Student: Which surface does this minibinder cover on its target, a PsbP C-terminal domain-containing protein from Lysinibacillus?

Target: MLKKFLSFIFIITFLVACNDDEIKIKSAEWETYLNSKYGFSVNYPPDWHIGEESDNEDGINLYVGNPDVRILTYAAHYMEEISDPYESAKNYGFDIQRITLDNGKSADLILGNLDEKVHYELVFIDNDVIYNINAEVSKSFFEKNEDILLKVIKSLDTL

Starting binder: MAIVEFDPKTVAELTPEFREELREELFRLSGEVYPDAELRVRPPEYLSRDDDGIYHYRLKLEVKGKTITMDLFTPVKLEFEVA

A model of the two together, with the target as the first chain:
């Protein structure tokens, strides 16, 4: 009991202030994407643009300034016997981290480098549906925007 | 060539039936109840219709300063007028 109470106090006092001048300038006006087919949502900064439909029409592409920086979000039916959403991580040795979304559910973050790009991918599987947020971005974009990418990823909400 | 910016204040007049369906879908997806008077719908974009006759629309909704983009999948054909 006492350790839980002390941990809670430390969390509260543990420097919400670090990088607070970043002002999350964009987060206060974030926009929301909703998909009625699979029942999911993602929040994103207002200066990102919705682009062309994904190849499977079950999500969207988001662009940041230059159209060469693209983030894809989508959902699809998941059948474990015919697909392995972690295959690329196994093949390229990407890191897989279990993370907690803003809604309290657990998901997997796949992170690595390939062909001078950073691979940054969320995988969430529930009720035979896979939900995905996939970014392949330059290293410079990642260094400047990792905190924003993480906020977008953690905003995934599902029915 | 100038890029024509979408006017965020342009509003589509949807049929009452479709507005009710839209509010029901928003509640199902988000748990939020949006009063009809606060929900502004920009002109919908028709994207496709699948082999089962399901329409795919992309809607932009404005409510209390928040922008929501929705991919709506419905068997109902959408009809509207620009206000």
């Amino acid at each position: 009991m006492l350790k839980k109470f002390l941990s809670f106090i430390f969390i509260i006092t543990f420097l919400v202030a670090c990088n607070d001048d970043e002002i999350k300038i964009k987060s206060a006006e974030w926009e929301t994407y909703l998909n009625s087919k699979y029942g999911f949502s993602v929040n994103y900064p207002p200066d990102w643009h919705i682009g062309e439909e994904s190849d499977n029409e079950d999500g969207i592409n988001l662009y940041v300034g230059n159209p060469d920086v693209r983030i894809l979000t989508y959902a699809a039916h998941y059948m474990e016997e015919i697909s392995d959403p972690y295959e690329s991580a196994k093949n390229y040795g990407f890191d897989i981290q279990r993370i907690t979304l803003d809604n309290g559910k657990s998901a997997d973050l796949i992170l690595g480098n390939l062909d001078e790009k950073v691979h940054y991918e969320l995988v969430f599987i529930d009720n035979d549906v896979i939900y995905n947020i996939n970014a392949e971005v330059s290293k410079s974009f990642f260094e400047k925007n990792e905190d924003i990418l993480l906020k977008v990823i953690k905003s995934l909400d599902t029915l | 060539m100038a890029i024509v910016e979408f006017d965020p204040k342009t509003v589509a007049e949807l049929t009452p039936e479709f507005r009710e369906e839209l509010r029901e879908e928003l509640f199902r997806l988000s748990g939020e109840v949006y009063p009809d008077a606060e929900l502004r719908v920009r002109p919908p974009e028709y994207l496709s219709r699948d082999d089962d006759g399901i329409y795919h629309y992309r809607l932009k909704l404005e409510v209390k300063g928040k922008t929501i983009t929705m991919d709506l999948f419905t068997p109902v054909k959408l009809e509207f007028e620009v206000a």

Tutor: Mainly an exposed strand edge and the following loop, target Glu31 to Lys37. The binder's fourth strand pairs with that edge, and its helix rests alongside. All structures and outcomes here come from computation, not experiment. Mutated residues are always the binder's, and the partners they touch are the target's.

Student: The first step changes Arg28 to Gln, His56 to Glu and Ile68 to Pro. Arg28 hydrogen-bonds to the Ser36 backbone, His56 grazes Glu57, and Ile68 rests on Leu34.

Tutor: It ranks far lower than the start, with no reliable placement. Proline suits strands poorly and Glu56 may repel Glu57, but neither is tested alone.

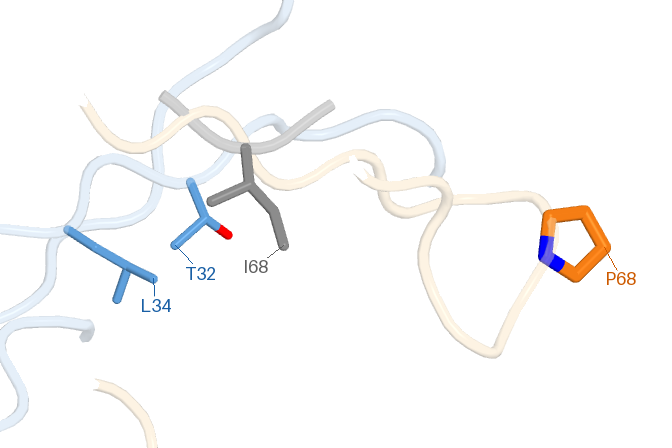
Ile68 to Pro, overlaid on the earlier pose near Thr32 and Leu34, with the old side chain gray, the new orange and target residues blue. Here and below, any dashes link polar atoms that lie close in one sampled model; the description keeps to bonds found in a majority of the models.

Student: What about Leu26 to Met, Leu29 to Met and Thr69 to Val? Leu26 brushes Leu34, and Leu29 contacts Ser36, Gly39 and Leu159. Thr69 pairs with the Thr32 and Leu34 backbone and touches Ile50.

Tutor: The ranking hardly moves, so the start remains the working design. Met26 has no steady partner, and Met29 trades Leu159 for Leu34 and Asn35. Val69 keeps threonine's contacts, suggesting the hydroxyl is dispensable.

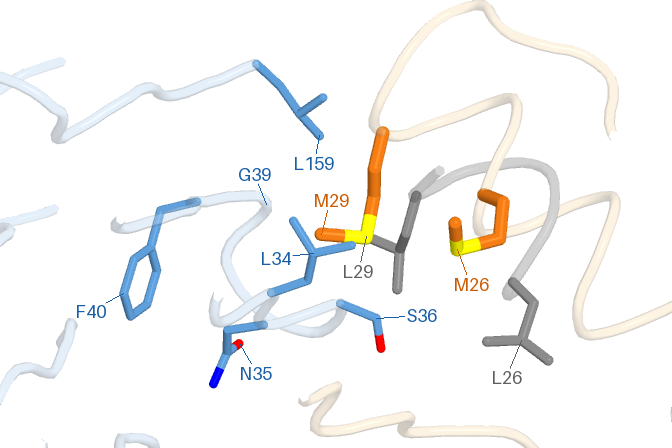
Leu29 to Met and Leu26 to Met, near Leu34, Ser36 and Gly39.

Student: Next are Thr69 to Ile, Asp71 to Asn and Phe73 to Ser. Thr69 meets Ile50, Asp71 hydrogen-bonds to Tyr33, Leu34 and Ser36, and Phe73 bonds to Ser36 and lies against Lys37.

Tutor: This is computed to be strongly unfavorable, with no dependable pose. Three changes on the pairing strand leave the cause unclear.

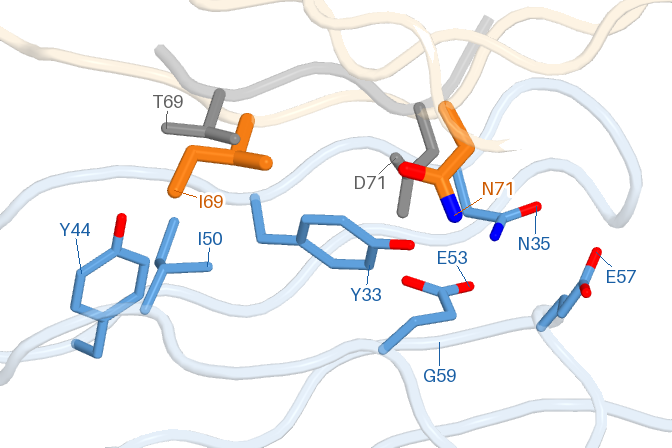
Asp71 to Asn and Thr69 to Ile, overlaid on the earlier pose near Tyr33 and Ile50.

Student: And Val33 to Arg with Glu45 to Arg, where neither old residue has a steady partner?

Tutor: That ranks higher and becomes the working design. Arg33 makes no lasting contact, but Arg45 hydrogen-bonds to the Glu52 backbone, and binder His56 settles against Glu57. Positive charge probably suits this acidic loop, though the mutations share the credit.

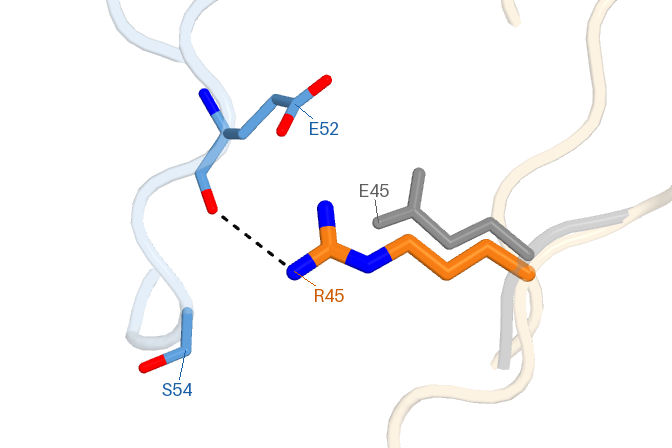
Glu45 to Arg beside Glu52 and Ser54.

Student: Now Phe73 to Thr and Lys77 to Asp. Phe73 lies against both Lys37 and Glu57 in this design, while Lys77 has no regular contact.

Tutor: The pair is much less likely to bind, by the model, and finds no convincing pose. Threonine may cover too little of those side chains, and Asp77 adds negative charge against an acidic target.

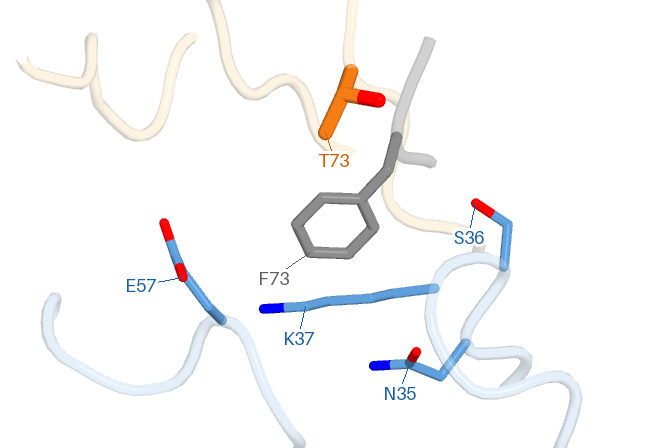
Phe73 to Thr, overlaid on the earlier pose near Lys37 and Glu57.

Student: How about Leu29 to Tyr and Thr69 to Gln? Leu29 now sits on Leu34, Ser36 and Gly39, and Thr69 on Ile50.

Tutor: They rank far lower, and the placement is uncertain. Tyrosine may crowd the site, or glutamine may support the strand less well than a branched residue.

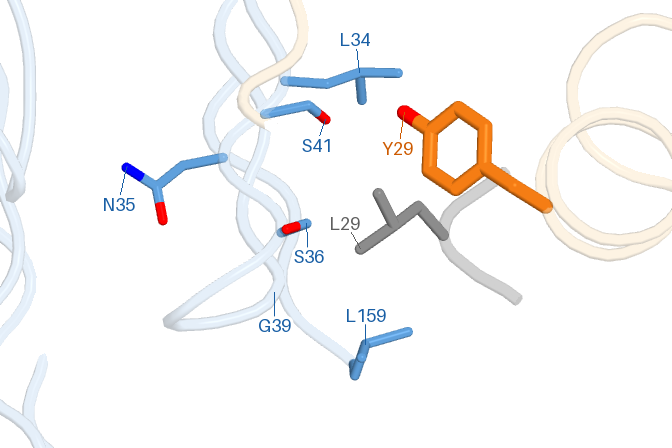
Leu29 to Tyr, overlaid on the earlier pose near Leu34, Ser36 and Gly39.

Student: Then Thr67 to Arg and Met70 to Val? Thr67 touches Glu31 and pairs with Thr32, and Met70 leans on Leu34.

Tutor: The result is computed to be roughly neutral, so neither is kept. Arg67 adds a salt bridge to Glu31, and Val70 still reaches Leu34. An exposed salt bridge may gain little, because water competes for both charges.

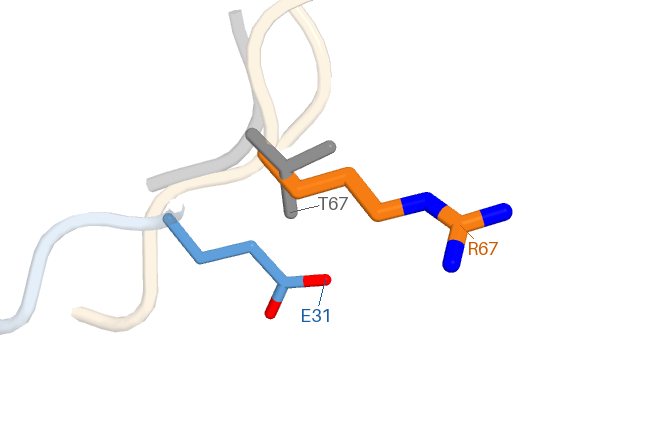
Thr67 to Arg beside Glu31.

Student: Suppose Thr67 to Arg, by Glu31, comes with Leu29 to Ile, on the Leu34 patch.

Tutor: It ranks about level, and the working design stays. The salt bridge returns, while Ile29 keeps Ser36 and Gly39 but loses Leu34. A similarly sized aliphatic residue seems tolerated.

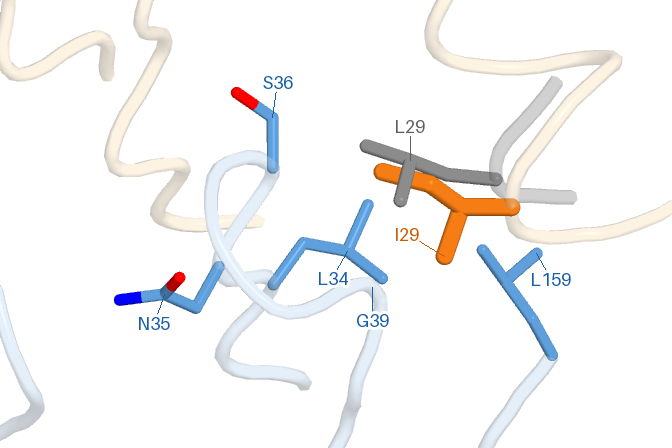
Leu29 to Ile near Leu34, Ser36 and Gly39.

Student: What of Glu5 to Val, Met70 to Val and Phe73 to Thr? Glu5 has no steady partner, Met70 meets Leu34, and Phe73 spans Lys37 and Glu57.

Tutor: That is computed to be very unfavorable. Val5 finds no partner and Val70 keeps Leu34, but Thr73 loses Glu57. The binder shifts, pulling its Leu29 off Leu34 and Gly39 and its Thr67 off Glu31. The ring may help hold the alignment.

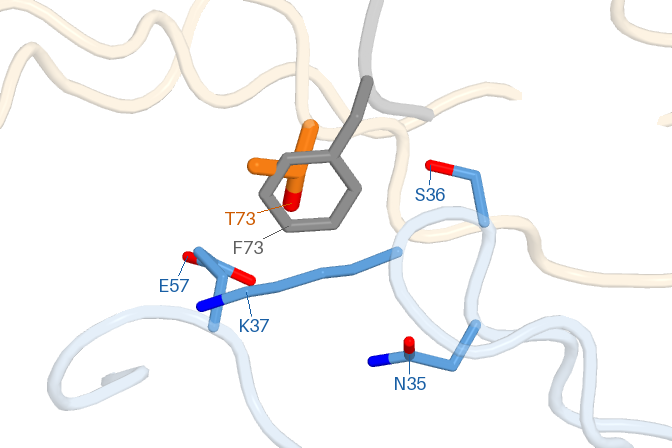
Phe73 to Thr near Ser36, Lys37 and Glu57.

Student: Thr10 to Val, Phe18 to Tyr and Phe27 to Ala all replace residues without steady target contacts. What happens?

Tutor: The design ranks far lower. The new residues stay off the target too, yet binder Arg28 loses Ser36, His56 loses Glu57, and binder Asp50 approaches the like-charged Glu57. Removing Phe27 might disturb the helix's packing.

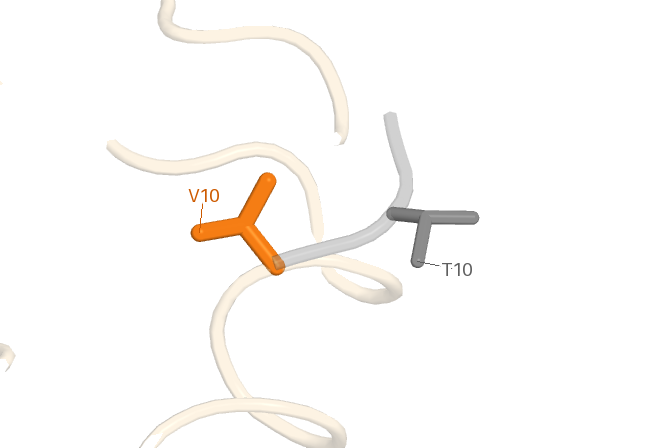
Thr10 to Val, with no target residue close enough to draw.

Student: And Arg28 to Ser with Phe73 to Tyr, altering the Ser36 hydrogen bond and the ring over Lys37 and Glu57?

Tutor: Binding is less likely, by the model, though the drop is smaller. Ser28 loses the bond and only grazes Leu159, probably being too short. Tyr73 keeps Ser36 and Lys37 but not Glu57, so either could contribute.

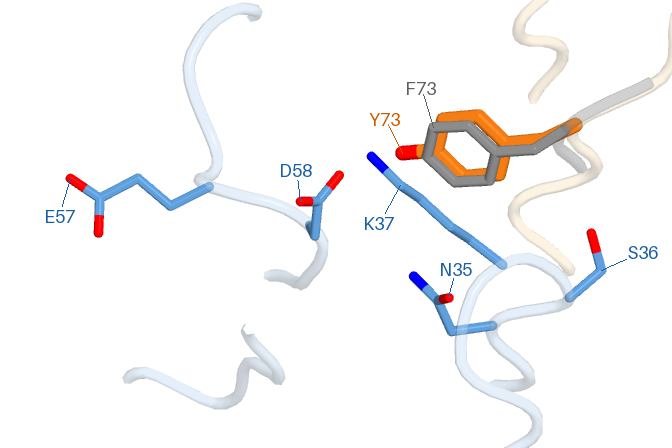
Phe73 to Tyr near Lys37, Glu57 and Asp58.

Student: Next come Thr67 to Arg, Met70 to Leu and Leu72 to Gln. The old residues touch Glu31, Leu34 and, faintly, Ser36.

Tutor: They rank much lower, without a trustworthy pose. Since Arg67 is tolerated elsewhere, suspicion falls on the other two. Gln72 may weaken the binder's own hydrophobic packing.

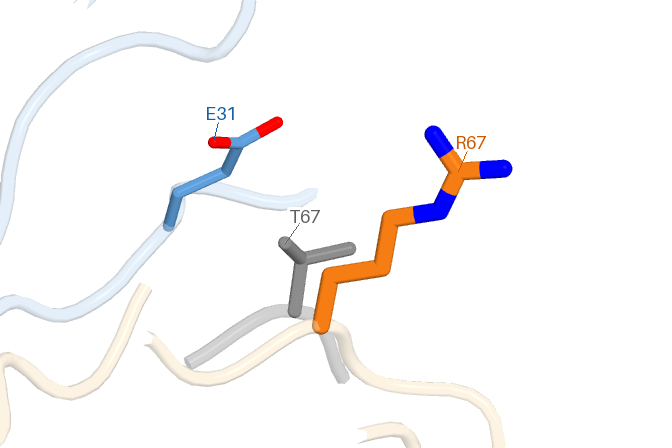
Thr67 to Arg, overlaid on the earlier pose near Glu31.

Student: What about Leu14 to Val, which has no steady partner, with Phe73 to Thr, over Lys37 and Glu57?

Tutor: This is computed to be highly unfavorable, with no settled placement. Thr73 fares badly with each set of companions, which implicates it without isolating it.

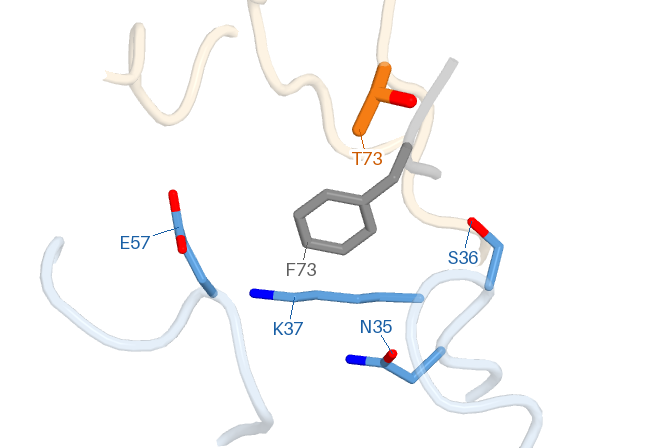
Phe73 to Thr, overlaid on the earlier pose near Ser36, Lys37 and Glu57.

Student: And Leu26 to Gln with Leu29 to Gln? The first skims Leu34, and the second covers it along with Ser36 and Gly39.

Tutor: The variant is far less likely to bind, by the model, and its pose is unresolved. Methionines are tolerated at both positions, so polarity is the likely problem.

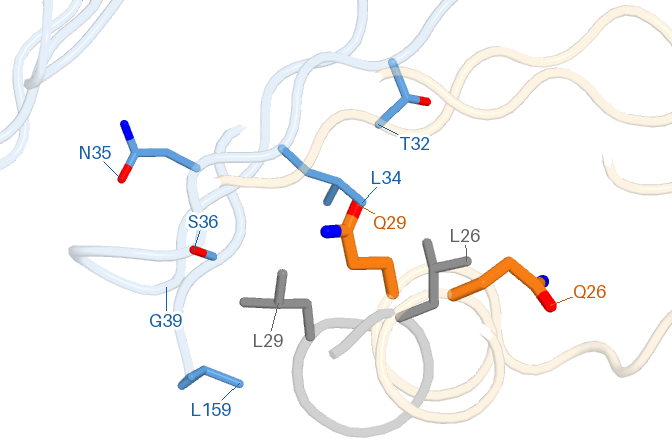
Leu29 to Gln and Leu26 to Gln, overlaid on the earlier pose near Leu34 and Gly39.

Student: How do Gly65 to Tyr and Phe73 to Arg fare? Gly65 just reaches Glu29, and Phe73 lies on Lys37 and Glu57.

Tutor: They rank far lower, with no credible pose. Arginine could attract Glu57 but repel Lys37, and the binder's loop may need glycine's flexibility.

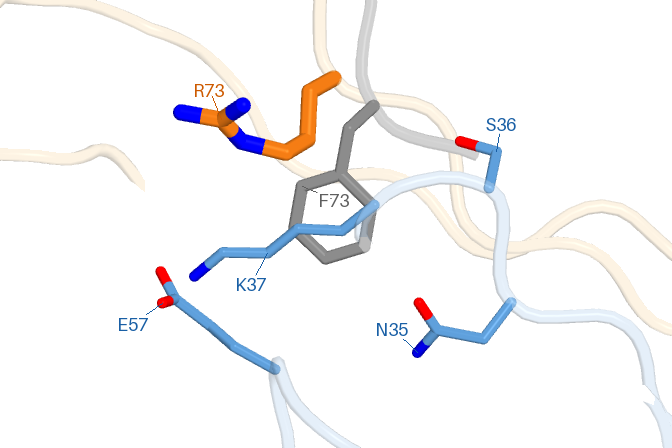
Phe73 to Arg, overlaid on the earlier pose near Lys37 and Glu57.

Student: Then Leu29 to Phe, on the Leu34 patch, and Leu72 to Gln, at the fringe of Ser36?

Tutor: The pair is computed to be strongly unfavorable and cannot be placed reliably. A ring may be too bulky at position 29, but Gln72 also appears in another poorly ranked variant.

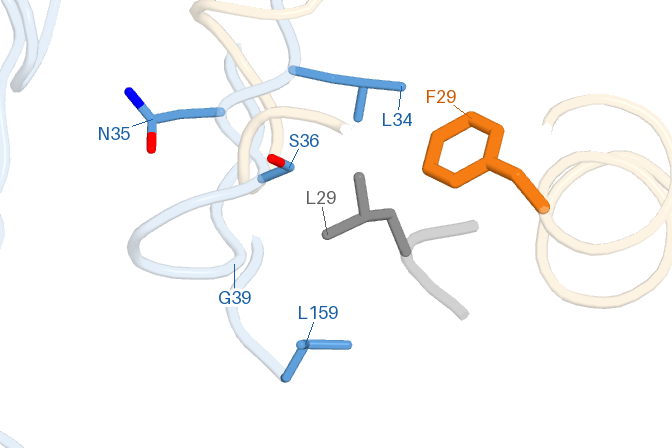
Leu29 to Phe, overlaid on the earlier pose near Leu34, Ser36 and Gly39.

Student: Now Arg40 to Val, Ser48 to Gly and Thr67 to Arg. Arg40 has no steady partner, Ser48 hydrogen-bonds to Glu57, and Thr67 touches Glu31.

Tutor: This ranks higher, and all three enter the working design. Arg67 forms its salt bridge, while Val40 and Gly48 make no lasting contact. That bridge brings no clear gain in earlier steps, so the contacts leave the improvement unexplained.

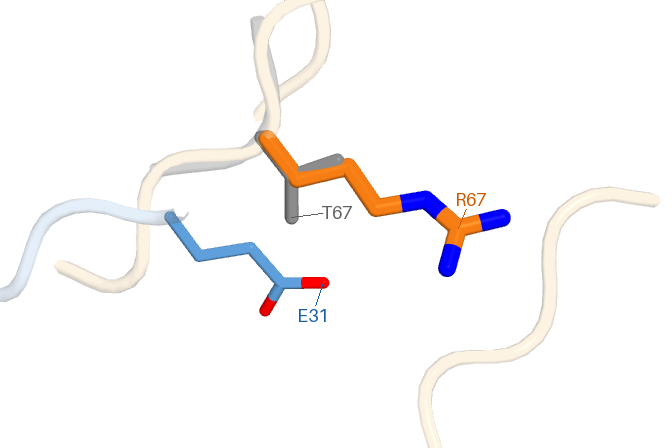
Thr67 to Arg beside Glu31.

Student: And Tyr34 to Phe, Lys64 to Ala and Met70 to Val? Only Met70 steadily touches the target, at Leu34.

Tutor: They rank far lower. Val70 retains Leu34 and the others stay off the target, but the binder shifts. The contacts do not show why.

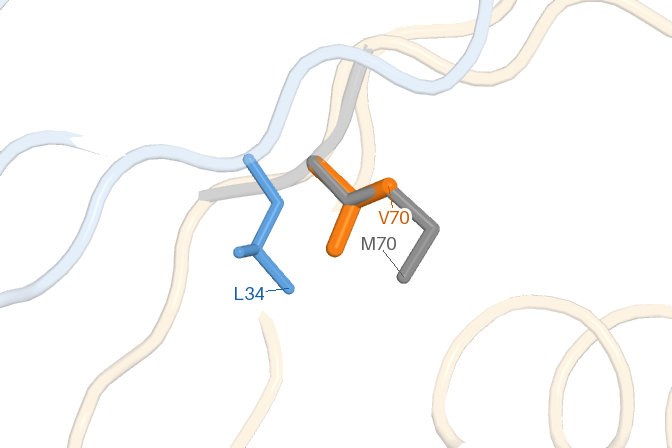
Met70 to Val beside Leu34.

Student: Which design comes out best?

Tutor: The one carrying Arg33, Val40, Arg45, Gly48 and Arg67, which ranks far higher than the start and has a confidently predicted interface.

Final binder: MAIVEFDPKTVAELTPEFREELREELFRLSGERYPDAELVVRPPRYLGRDDDGIYHYRLKLEVKGKRITMDLFTPVKLEFEVA

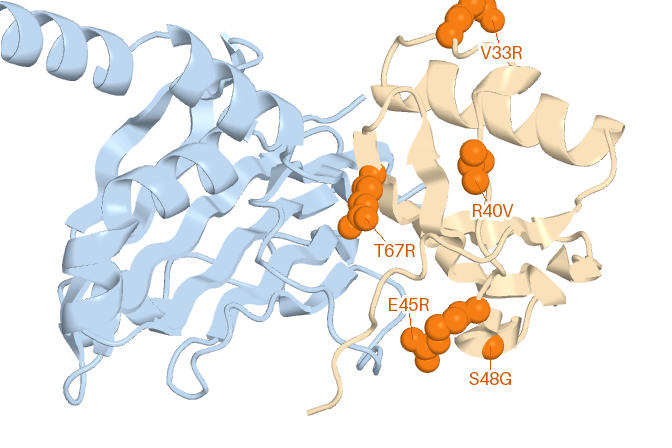
The final complex, with the target pale blue, the binder pale orange and changed side chains as orange spheres.

Student: So what does this target want from a binder?

Tutor: The predictions favor a strand, binder positions 67 to 73, paired with the backbone of target Thr32, Leu34 and Ser36. It carries hydrophobic residues at 68 and 70 against Leu34, threonine or valine at 69 against Ile50, Asp71 bonding to Tyr33, and Phe73 across Lys37 and Glu57. On the helix, they favor Arg28 reaching Ser36 and a medium aliphatic residue at 29.

Binder Arg45 and Arg67 complement target Glu52 and Glu31, forming salt bridges in the final model. There, the binder's first four residues also lie along target His49 to Glu53, though no step mutates them.

The combinations predicted to fare worst argue against proline in the pairing strand, aromatic or polar residues at 29, glutamine at 72 and losing the ring at 73. Residues that never touch the target deserve care too, since they may hold the binding surface in shape.